Substitutions in a minibinder against coproporphyrinogen III oxidase

The starting design is a helical minibinder of 91 residues, modelled with its first two helices lying against coproporphyrinogen III oxidase from Listeria booriae.

Target sequence: MGLNHDFMSSKIGIVKYQAVHEGIKVEDDLMSYMLDSLQWIDTEWNELGNRNRGLNYYGITIFRGDNLKLLMDIVSSWVNLFQHAPSQFTMTGDFQLDSNTYEKIKYQKAEVIGQLTKLVEICEAAWNNDIQVVHFGI

Starting design: SQRQRRLQLRQNLRKLEKKGSAESITALEGLKRFFNARGEDTDEEADFLLSKSQERLEAFGIAYQAIAEADPEKAEGMTLEDARELARARA

Predicted structure:
Amino acid sequence: MGLNHDFMSSKIGIVKYQAVHEGIKVEDDLMSYMLDSLQWIDTEWNELGNRNRGLNYYGITIFRGDNLKLLMDIVSSWVNLFQHAPSQFTMTGDFQLDSNTYEKIKYQKAEVIGQLTKLVEICEAAWNNDIQVVHFGI
Amino acid sequence: SQRQRRLQLRQNLRKLEKKGSAESITALEGLKRFFNARGEDTDEEADFLLSKSQERLEAFGIAYQAIAEADPEKAEGMTLEDARELARARA
């Protein structure tokens, strides 16, 4: 059990959290590490077309059209980057106010690549079918 | 700032995750539903939850999860003012 971001595809205009079990999960630590690159994407933060930029960390983010393609390309680039990692590696997380230290987070390469590849696959399928990808935050 | 609120709320949620009790897990499920039902007001919702002690945060998450399981439409339609009343009633 951990904090996860959920991604799923759906028909344009349909966003319901109850369907999230059909999607894929990306661990929060990994999403947080990549977060700045996701801020380059124009997004919508509800089904009513609330235009925004980047990931709604604690709520709904909708990717469609060119912005879905950009999400797919960005995540694919992270997959390519992580191919260079050793089988186990550590990355620096966020600063912890309680301890006045930076988190050091251990990852398994196979798990990182697996999660992100599933996200690319969902994005690719949605792109090919002219539907959207929906993110549900933690 | 938005980044500071995100970091603090994330730390508070991680405390529930690390506690790992049935109650804390239920609370995390409720809090996730609450955030994802109300995407338009994320910063205001974060401020609401950040005003709570860890104990009150857990209690709110449990209460919201119970409503969502019994009456999903009521949970999805809950305004932030309704959430404040729910939190007050559980205080």

Helix 1 runs past the target's Tyr57 and Tyr58 and offers positive side chains to its acidic Asp28, Asp29, Asp94, Asp98 and Glu103. Helix 2 covers the target's Tyr17 and both ends of the target chain. Every structure and effect described here is computed, and none has been confirmed by experiment. Each design is made from the best so far, called the parent, and compared with it.

Is any binding penalty predicted for R33G, which removes a helix 2 side chain resting on the target's Tyr17? Yes, a large one is predicted. The binder has no dependable placement on the target. Glycine cannot cover the tyrosine ring and tends to loosen helices, and either effect could be responsible.

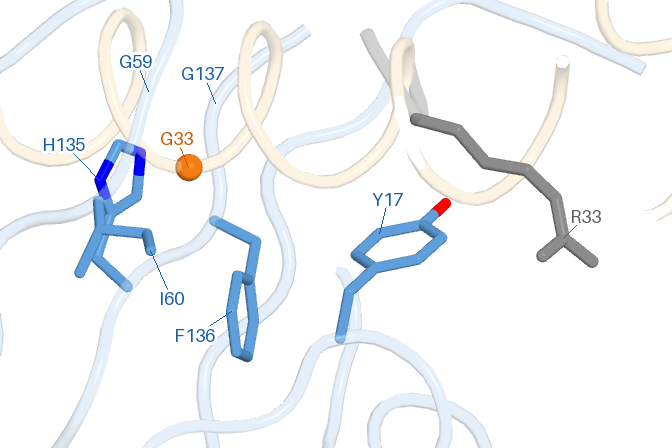
R33G on the parent's pose, with the old side chain gray, the new residue orange and target residues, including Tyr17 and Phe136, blue. Only one of the repeated predictions is pictured each time, with dashes for its possible hydrogen bonds; the description keeps to bonds found in a majority of the models.

The binder's Lys32, in helix 2, forms a salt bridge with the target's Asp6, hydrogen bonds to its Asn4 backbone and lies against its Tyr17 and Ile138, near the like charge of its Lys25. How does K32L compare with the parent? It probably falls far short, and its position on the target is uncertain. Leucine offers neither charge nor a side-chain hydrogen bond, suggesting that hydrophobic contact alone is insufficient here.

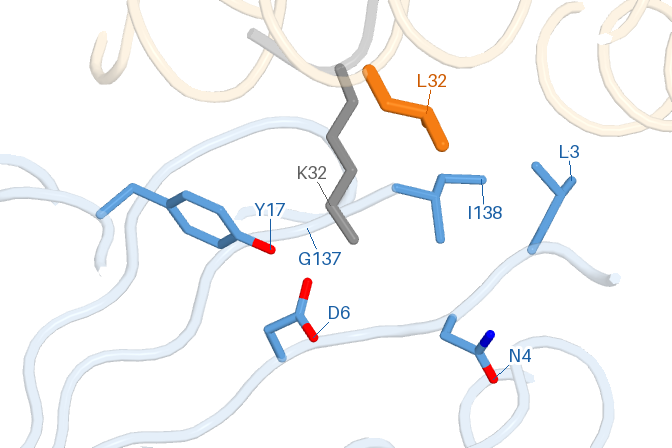
K32L beside the target's Asn4, Asp6, Tyr17 and Ile138.

Is weaker binding expected from K32E, which reverses the charge of that same lysine next to the target's Asp6? Yes, much weaker binding is predicted, and no reliable complex emerges. Although glutamate might suit the target's Lys25, repulsion from Asp6 and the lost backbone hydrogen bond probably matter more.

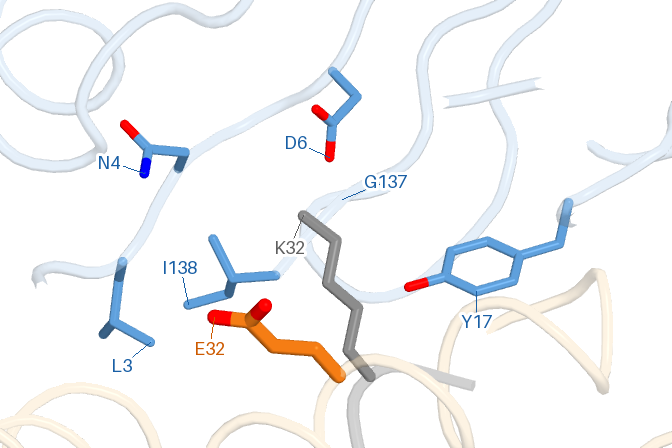
K32E with the target's Asn4, Asp6 and Tyr17 around it.

In helix 1, the binder's Arg6 lies along the target's Leu35, Tyr57 and Tyr58, with a backbone hydrogen bond to Tyr58 and a salt bridge to Asp94. Does R6V carry a penalty? Yes, a heavy predicted penalty, with no trustworthy new contacts to inspect. Short, branched valine probably cannot span this surface as arginine does, and it is less suited to a helix.

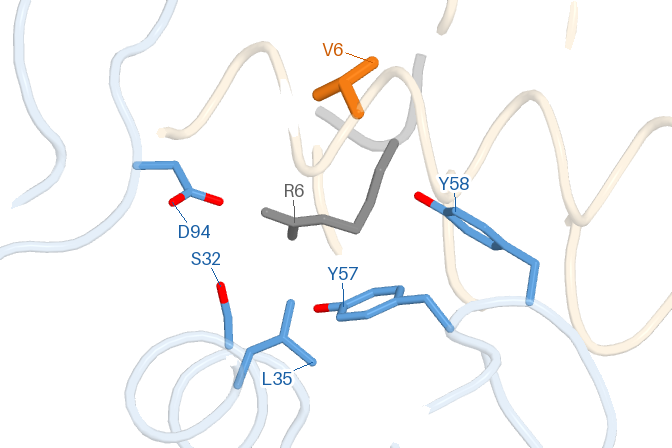
R6V laid onto the parent's pose, near the target's Leu35, Tyr57, Tyr58 and Asp94.

How does a design with Q2T, R6E and F35W measure up? In the parent, Gln2 has no lasting target contact, Arg6 reaches the target's Asp94 and tyrosine pair, and Phe35 in helix 2 leans on the target's Tyr58. The design is predicted to do far worse and cannot be placed with confidence. An acid facing Asp94 or an oversized ring beside Tyr58 could be the cause, but their effects are not separated.

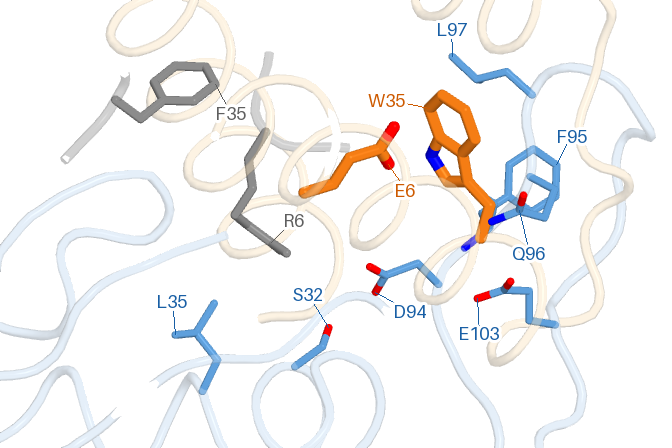
R6E and F35W on the parent's pose, with target residues including Leu35, Asp94 and Phe95.

The binder's Asn36, in helix 2, nestles among the target's Tyr17, Gly59 and Phe136 and hydrogen bonds to its Gly137 backbone. Is N36G expected to bind less well? Yes, weaker binding is predicted. Glycine only grazes the target's Ile60 and Phe136, and the binder's Gln11 loses its hydrogen bond to the target's Phe95 backbone. Asparagine seems useful both for filling this space and for holding a backbone group.

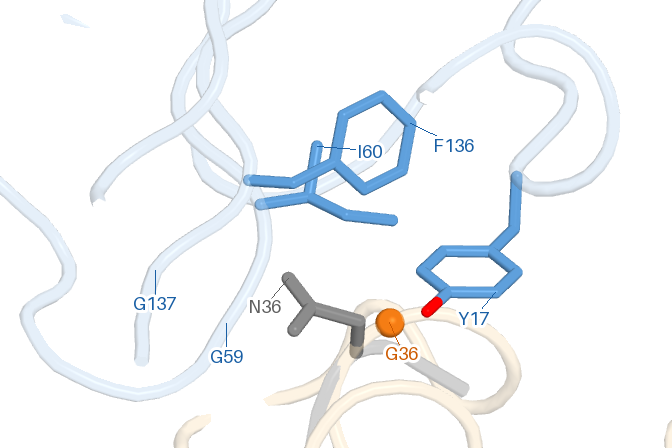
N36G among the target's Tyr17, Gly59, Ile60, Phe136 and Gly137.

Is there a cost to pairing L7F with K32R, where the binder's Leu7 in helix 1 touches the target's Asp94 and its Lys32 pairs with the target's Asp6? None is predicted, and no bonus either. Phe7 additionally reaches the target's Phe95, while Arg32 keeps lysine's contacts and adds hydrogen bonds to the target backbone at Phe136 and Gly137. Elsewhere, the binder's Glu17 gains a hydrogen bond to the target's Gly2 backbone, but its Gln11 and Lys15 lose their links to the target's Phe95 and Asp98. Gains and losses may cancel, and the parent stays.

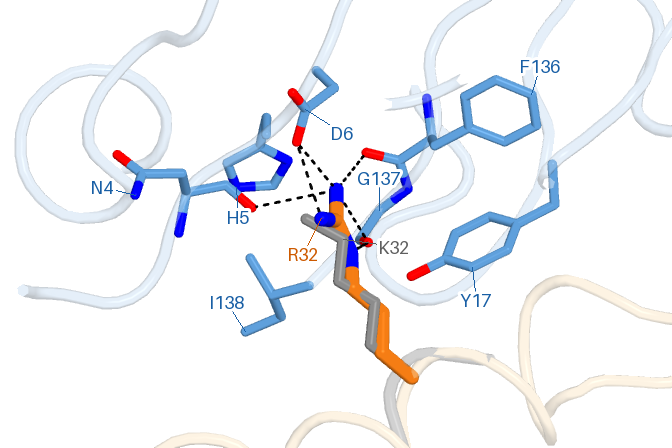
K32R beside the target's Asn4, Asp6, Phe136 and Gly137.

How do L9D, E29I and F35L fare together? The binder's Leu9 in helix 1 and Phe35 in helix 2 both press against the target's Tyr58, while its Glu29 just brushes the target's Met1. This design probably underperforms the parent by a wide margin, and no convincing arrangement is found. A charge and a smaller side chain may spoil the hydrophobic cover around Tyr58, though no single substitution can be blamed.

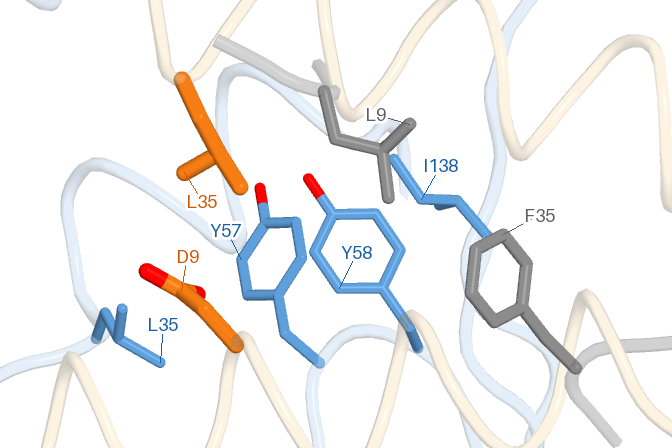
F35L and L9D laid onto the parent's pose, by the target's Tyr57, Tyr58 and Ile138.

Is weaker binding predicted for E40V, which replaces a binder loop glutamate that only skims the target's Leu48? No, better binding is expected, and this design becomes the parent. Val40 makes no consistent target contact in this model, so the contacts do not explain the gain. Removing a negative charge near an acidic target is one possible reason.

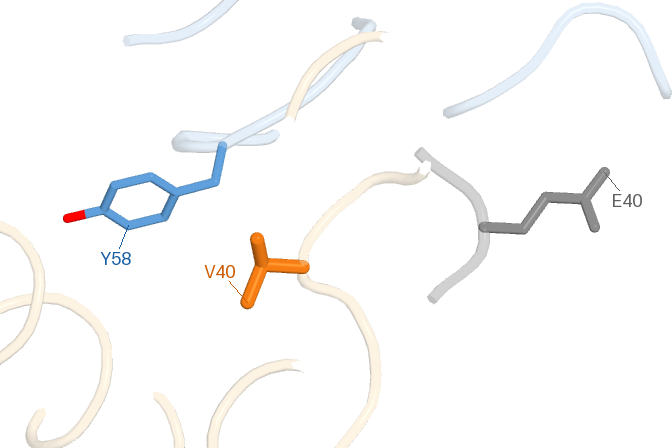
E40V near the target's Tyr58, with the earlier binder laid onto the new pose.

Is there any penalty from L9F with R14F, in helix 1, where Leu9 meets the target's Tyr58 and Arg14 forms salt bridges with the target's Asp29 and Glu103? Yes, the computed penalty is large, and the binding geometry is unresolved. Phenylalanine at position 14 cannot pair with the acids, and at position 9 it may crowd the tyrosine. Either could account for the loss.

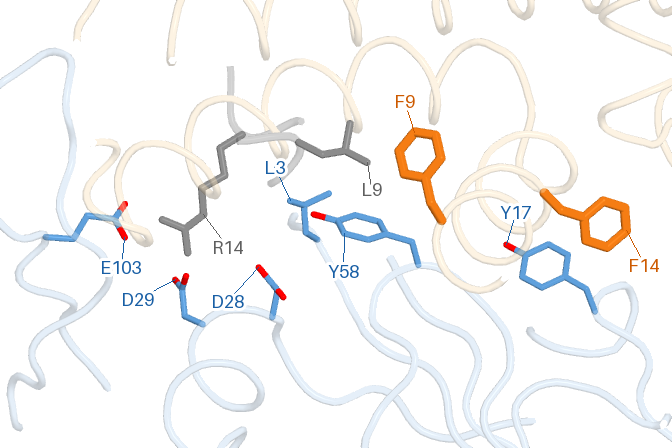
R14F and L9F on the parent's pose, with the target's Asp29, Tyr58 and Glu103.

How does the combination of R6V, K32Q and R33V compare with the parent? There, Arg6 lies on the target's Tyr57 and Tyr58, Lys32 pairs with the target's Asp6, and Arg33 covers the target's Tyr17. Predicted binding is far poorer, with no dependable placement. R6V was already very damaging alone, so this says little about the other two substitutions.

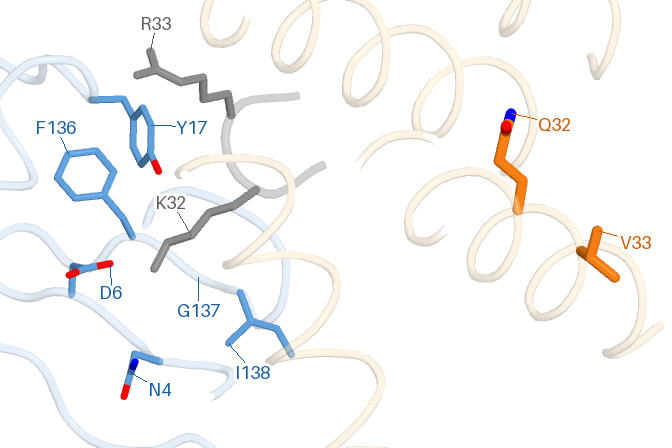
K32Q and R33V on the parent's pose, near the target's Asn4, Asp6 and Tyr17.

The binder's Gln11, in helix 1, hydrogen bonds to the target's Phe95 backbone, while its loop residue Asp41 has no regular partner. Is Q11T with D41E predicted to weaken binding? No, stronger binding is expected, and both are carried forward. Thr11 gives up the hydrogen bond, Glu41 lightly touches the target's Trp45 and Asn50, and the binder's Arg6 regains contact with the target's Leu35. The longer reach of glutamate may help, but these small shifts do not show which substitution is responsible.

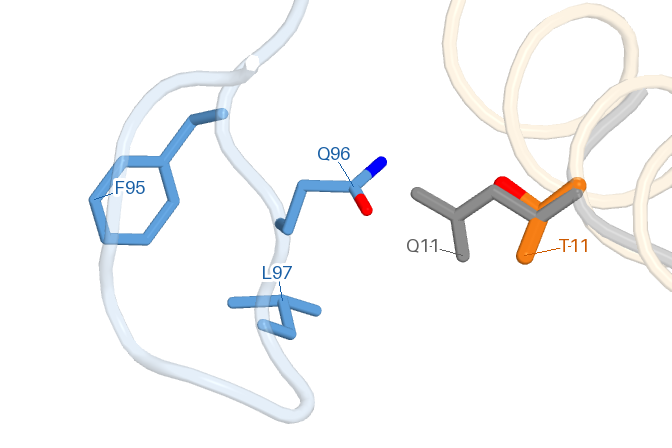
Q11T beside the target's Phe95, Gln96 and Leu97.

Do R10N, N36I and E41I together cost anything? In helix 1, the binder's Arg10 forms salt bridges with the target's Asp28, Asp29 and Asp94 and hydrogen bonds with its Tyr57 and Tyr58. The binder's Asn36 holds the target's Gly137 backbone, and its Glu41 skims the target's Trp45 and Asn50. A severe penalty is predicted, leaving the complex uncertain. Asparagine may be too short at position 10, and isoleucine cannot make a side-chain hydrogen bond at position 36, but neither effect is isolated.

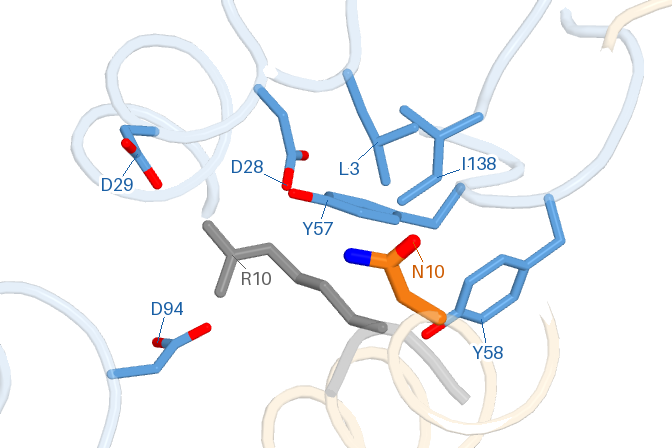
R10N among the target's Asp28, Asp29, Tyr57, Tyr58 and Asp94.

How does a design with R14K, A46Y and R90A perform? The binder's Arg14 pairs with the target's Asp29 and Glu103, whereas its Ala46 in helix 3 and Arg90 in helix 6 have no sustained target contact. The design probably outperforms the parent by a wide margin, and it takes the parent's place. Lys14 keeps the salt bridges, Ala90 stays out of contact, and Tyr46 settles against the target's Tyr58. The binder's Glu41 and Glu76 now rest on the target's Trp45 and Lys16, respectively, while its Arg6 and Arg10 lose packing against the target's Leu35 and Asp28. The added aromatic contact is a plausible explanation, although A46Y is not tested alone.

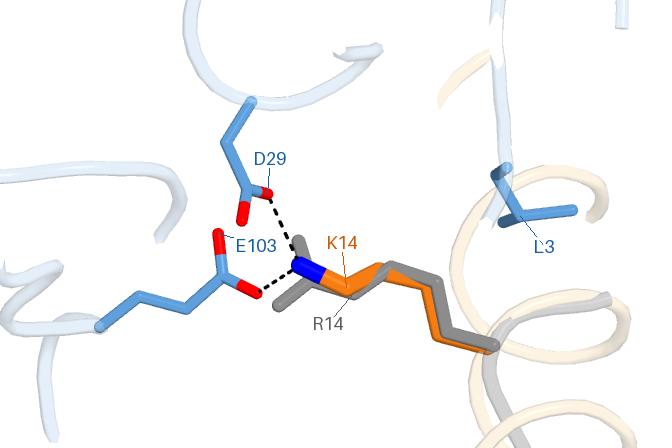
R14K with the target's Leu3, Asp29 and Glu103.

The binder's Arg10 now forms salt bridges with the target's Asp28, Asp29, Asp94 and Glu103, alongside its tyrosine contacts. Would R10Q be expected to bind less well? No, comparable binding is predicted, and the parent is kept. Gln10 hydrogen bonds to the target's Asp28 and Tyr57 and retains the backbone bond to Tyr58, while the binder's Leu13 picks up the target's Leu3. Hydrogen bonding with enough reach can apparently stand in for charge in this parent.

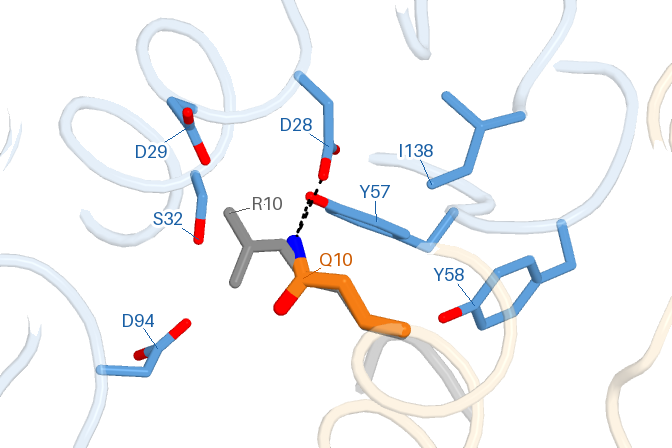
R10Q near the target's Asp28, Asp29, Tyr57 and Tyr58.

Is there a penalty from K15R with E41Q, where Lys15 in binder helix 1 pairs with the target's Asp98 and Glu41 in the binder's loop lies on the target's Trp45? The prediction shows neither penalty nor bonus, so neither substitution is adopted. Arg15 keeps the salt bridge and Gln41 stays against the tryptophan, which suggests that position 41 does not need a negative charge.

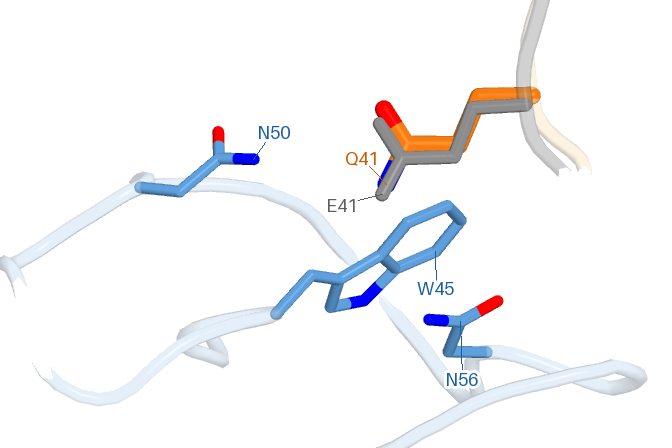
E41Q beside the target's Trp45, Asn50 and Asn56.

How does a design with R10T, E17V and E41L compare? In the parent, Arg10 sits among the target's acids and tyrosines, Glu17 in helix 1 touches the target's Gly2 and Leu3 and hydrogen bonds to the Leu3 backbone, and Glu41 meets the target's Trp45. The design is predicted to bind far less well, and its contacts cannot be read reliably. Short, branched residues in helix 1 may miss their polar partners and weaken the helix, though each substitution's share is unknown.

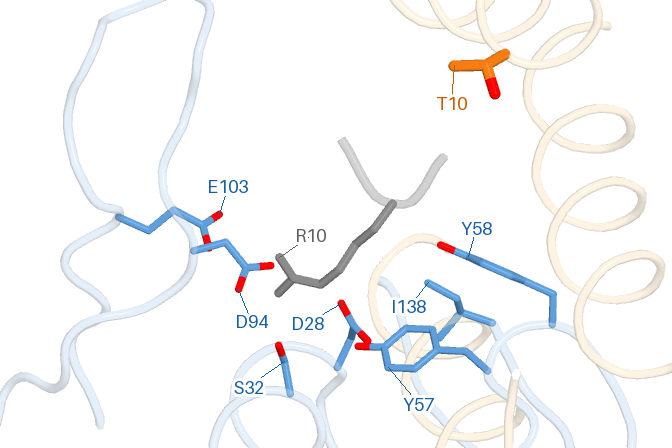
R10T laid onto the parent's pose, among the target's Asp28, Tyr57, Tyr58 and Asp94.

The best design overall carries Q11T, R14K, E40V, D41E, A46Y and R90A. It is predicted to bind far better than the start, and its interface is modelled with confidence.

Final design: SQRQRRLQLRTNLKKLEKKGSAESITALEGLKRFFNARGVETDEEYDFLLSKSQERLEAFGIAYQAIAEADPEKAEGMTLEDARELARAAA

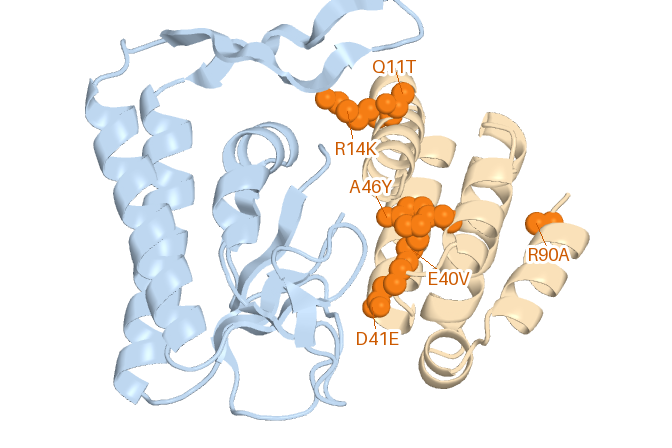
The whole final complex, with the target pale blue, the binder pale orange and side chains that differ from the start as orange spheres.

What does this target want from a binder? In helix 2, the predictions favor a long positive side chain, lysine or arginine, at position 32 facing the target's Asp6, with Arg33 over the target's Tyr17 and Asn36 bonded to the target backbone. In helix 1, they favor Arg6 along the target's tyrosines, positive residues at positions 14 and 15 facing its acids, and a long hydrogen-bonding residue, arginine or glutamine, at position 10.

They also favor enclosing the target's Tyr58, which in the final model meets the binder's Leu9, Leu13, Phe35, Val40 and Tyr46, with Val40 adding a backbone-to-backbone hydrogen bond. Of these, only Val40 is tested alone. Glutamate or glutamine at binder position 41 suits the target's Trp45.

The clearest things to avoid, according to the predictions, are glycine at binder position 33 or 36, leucine or glutamate at 32, and valine at 6. Combinations that disturb the binder's Leu9, Glu17 or Phe35, or put asparagine or threonine at position 10, are also disfavored, although the individual causes remain uncertain.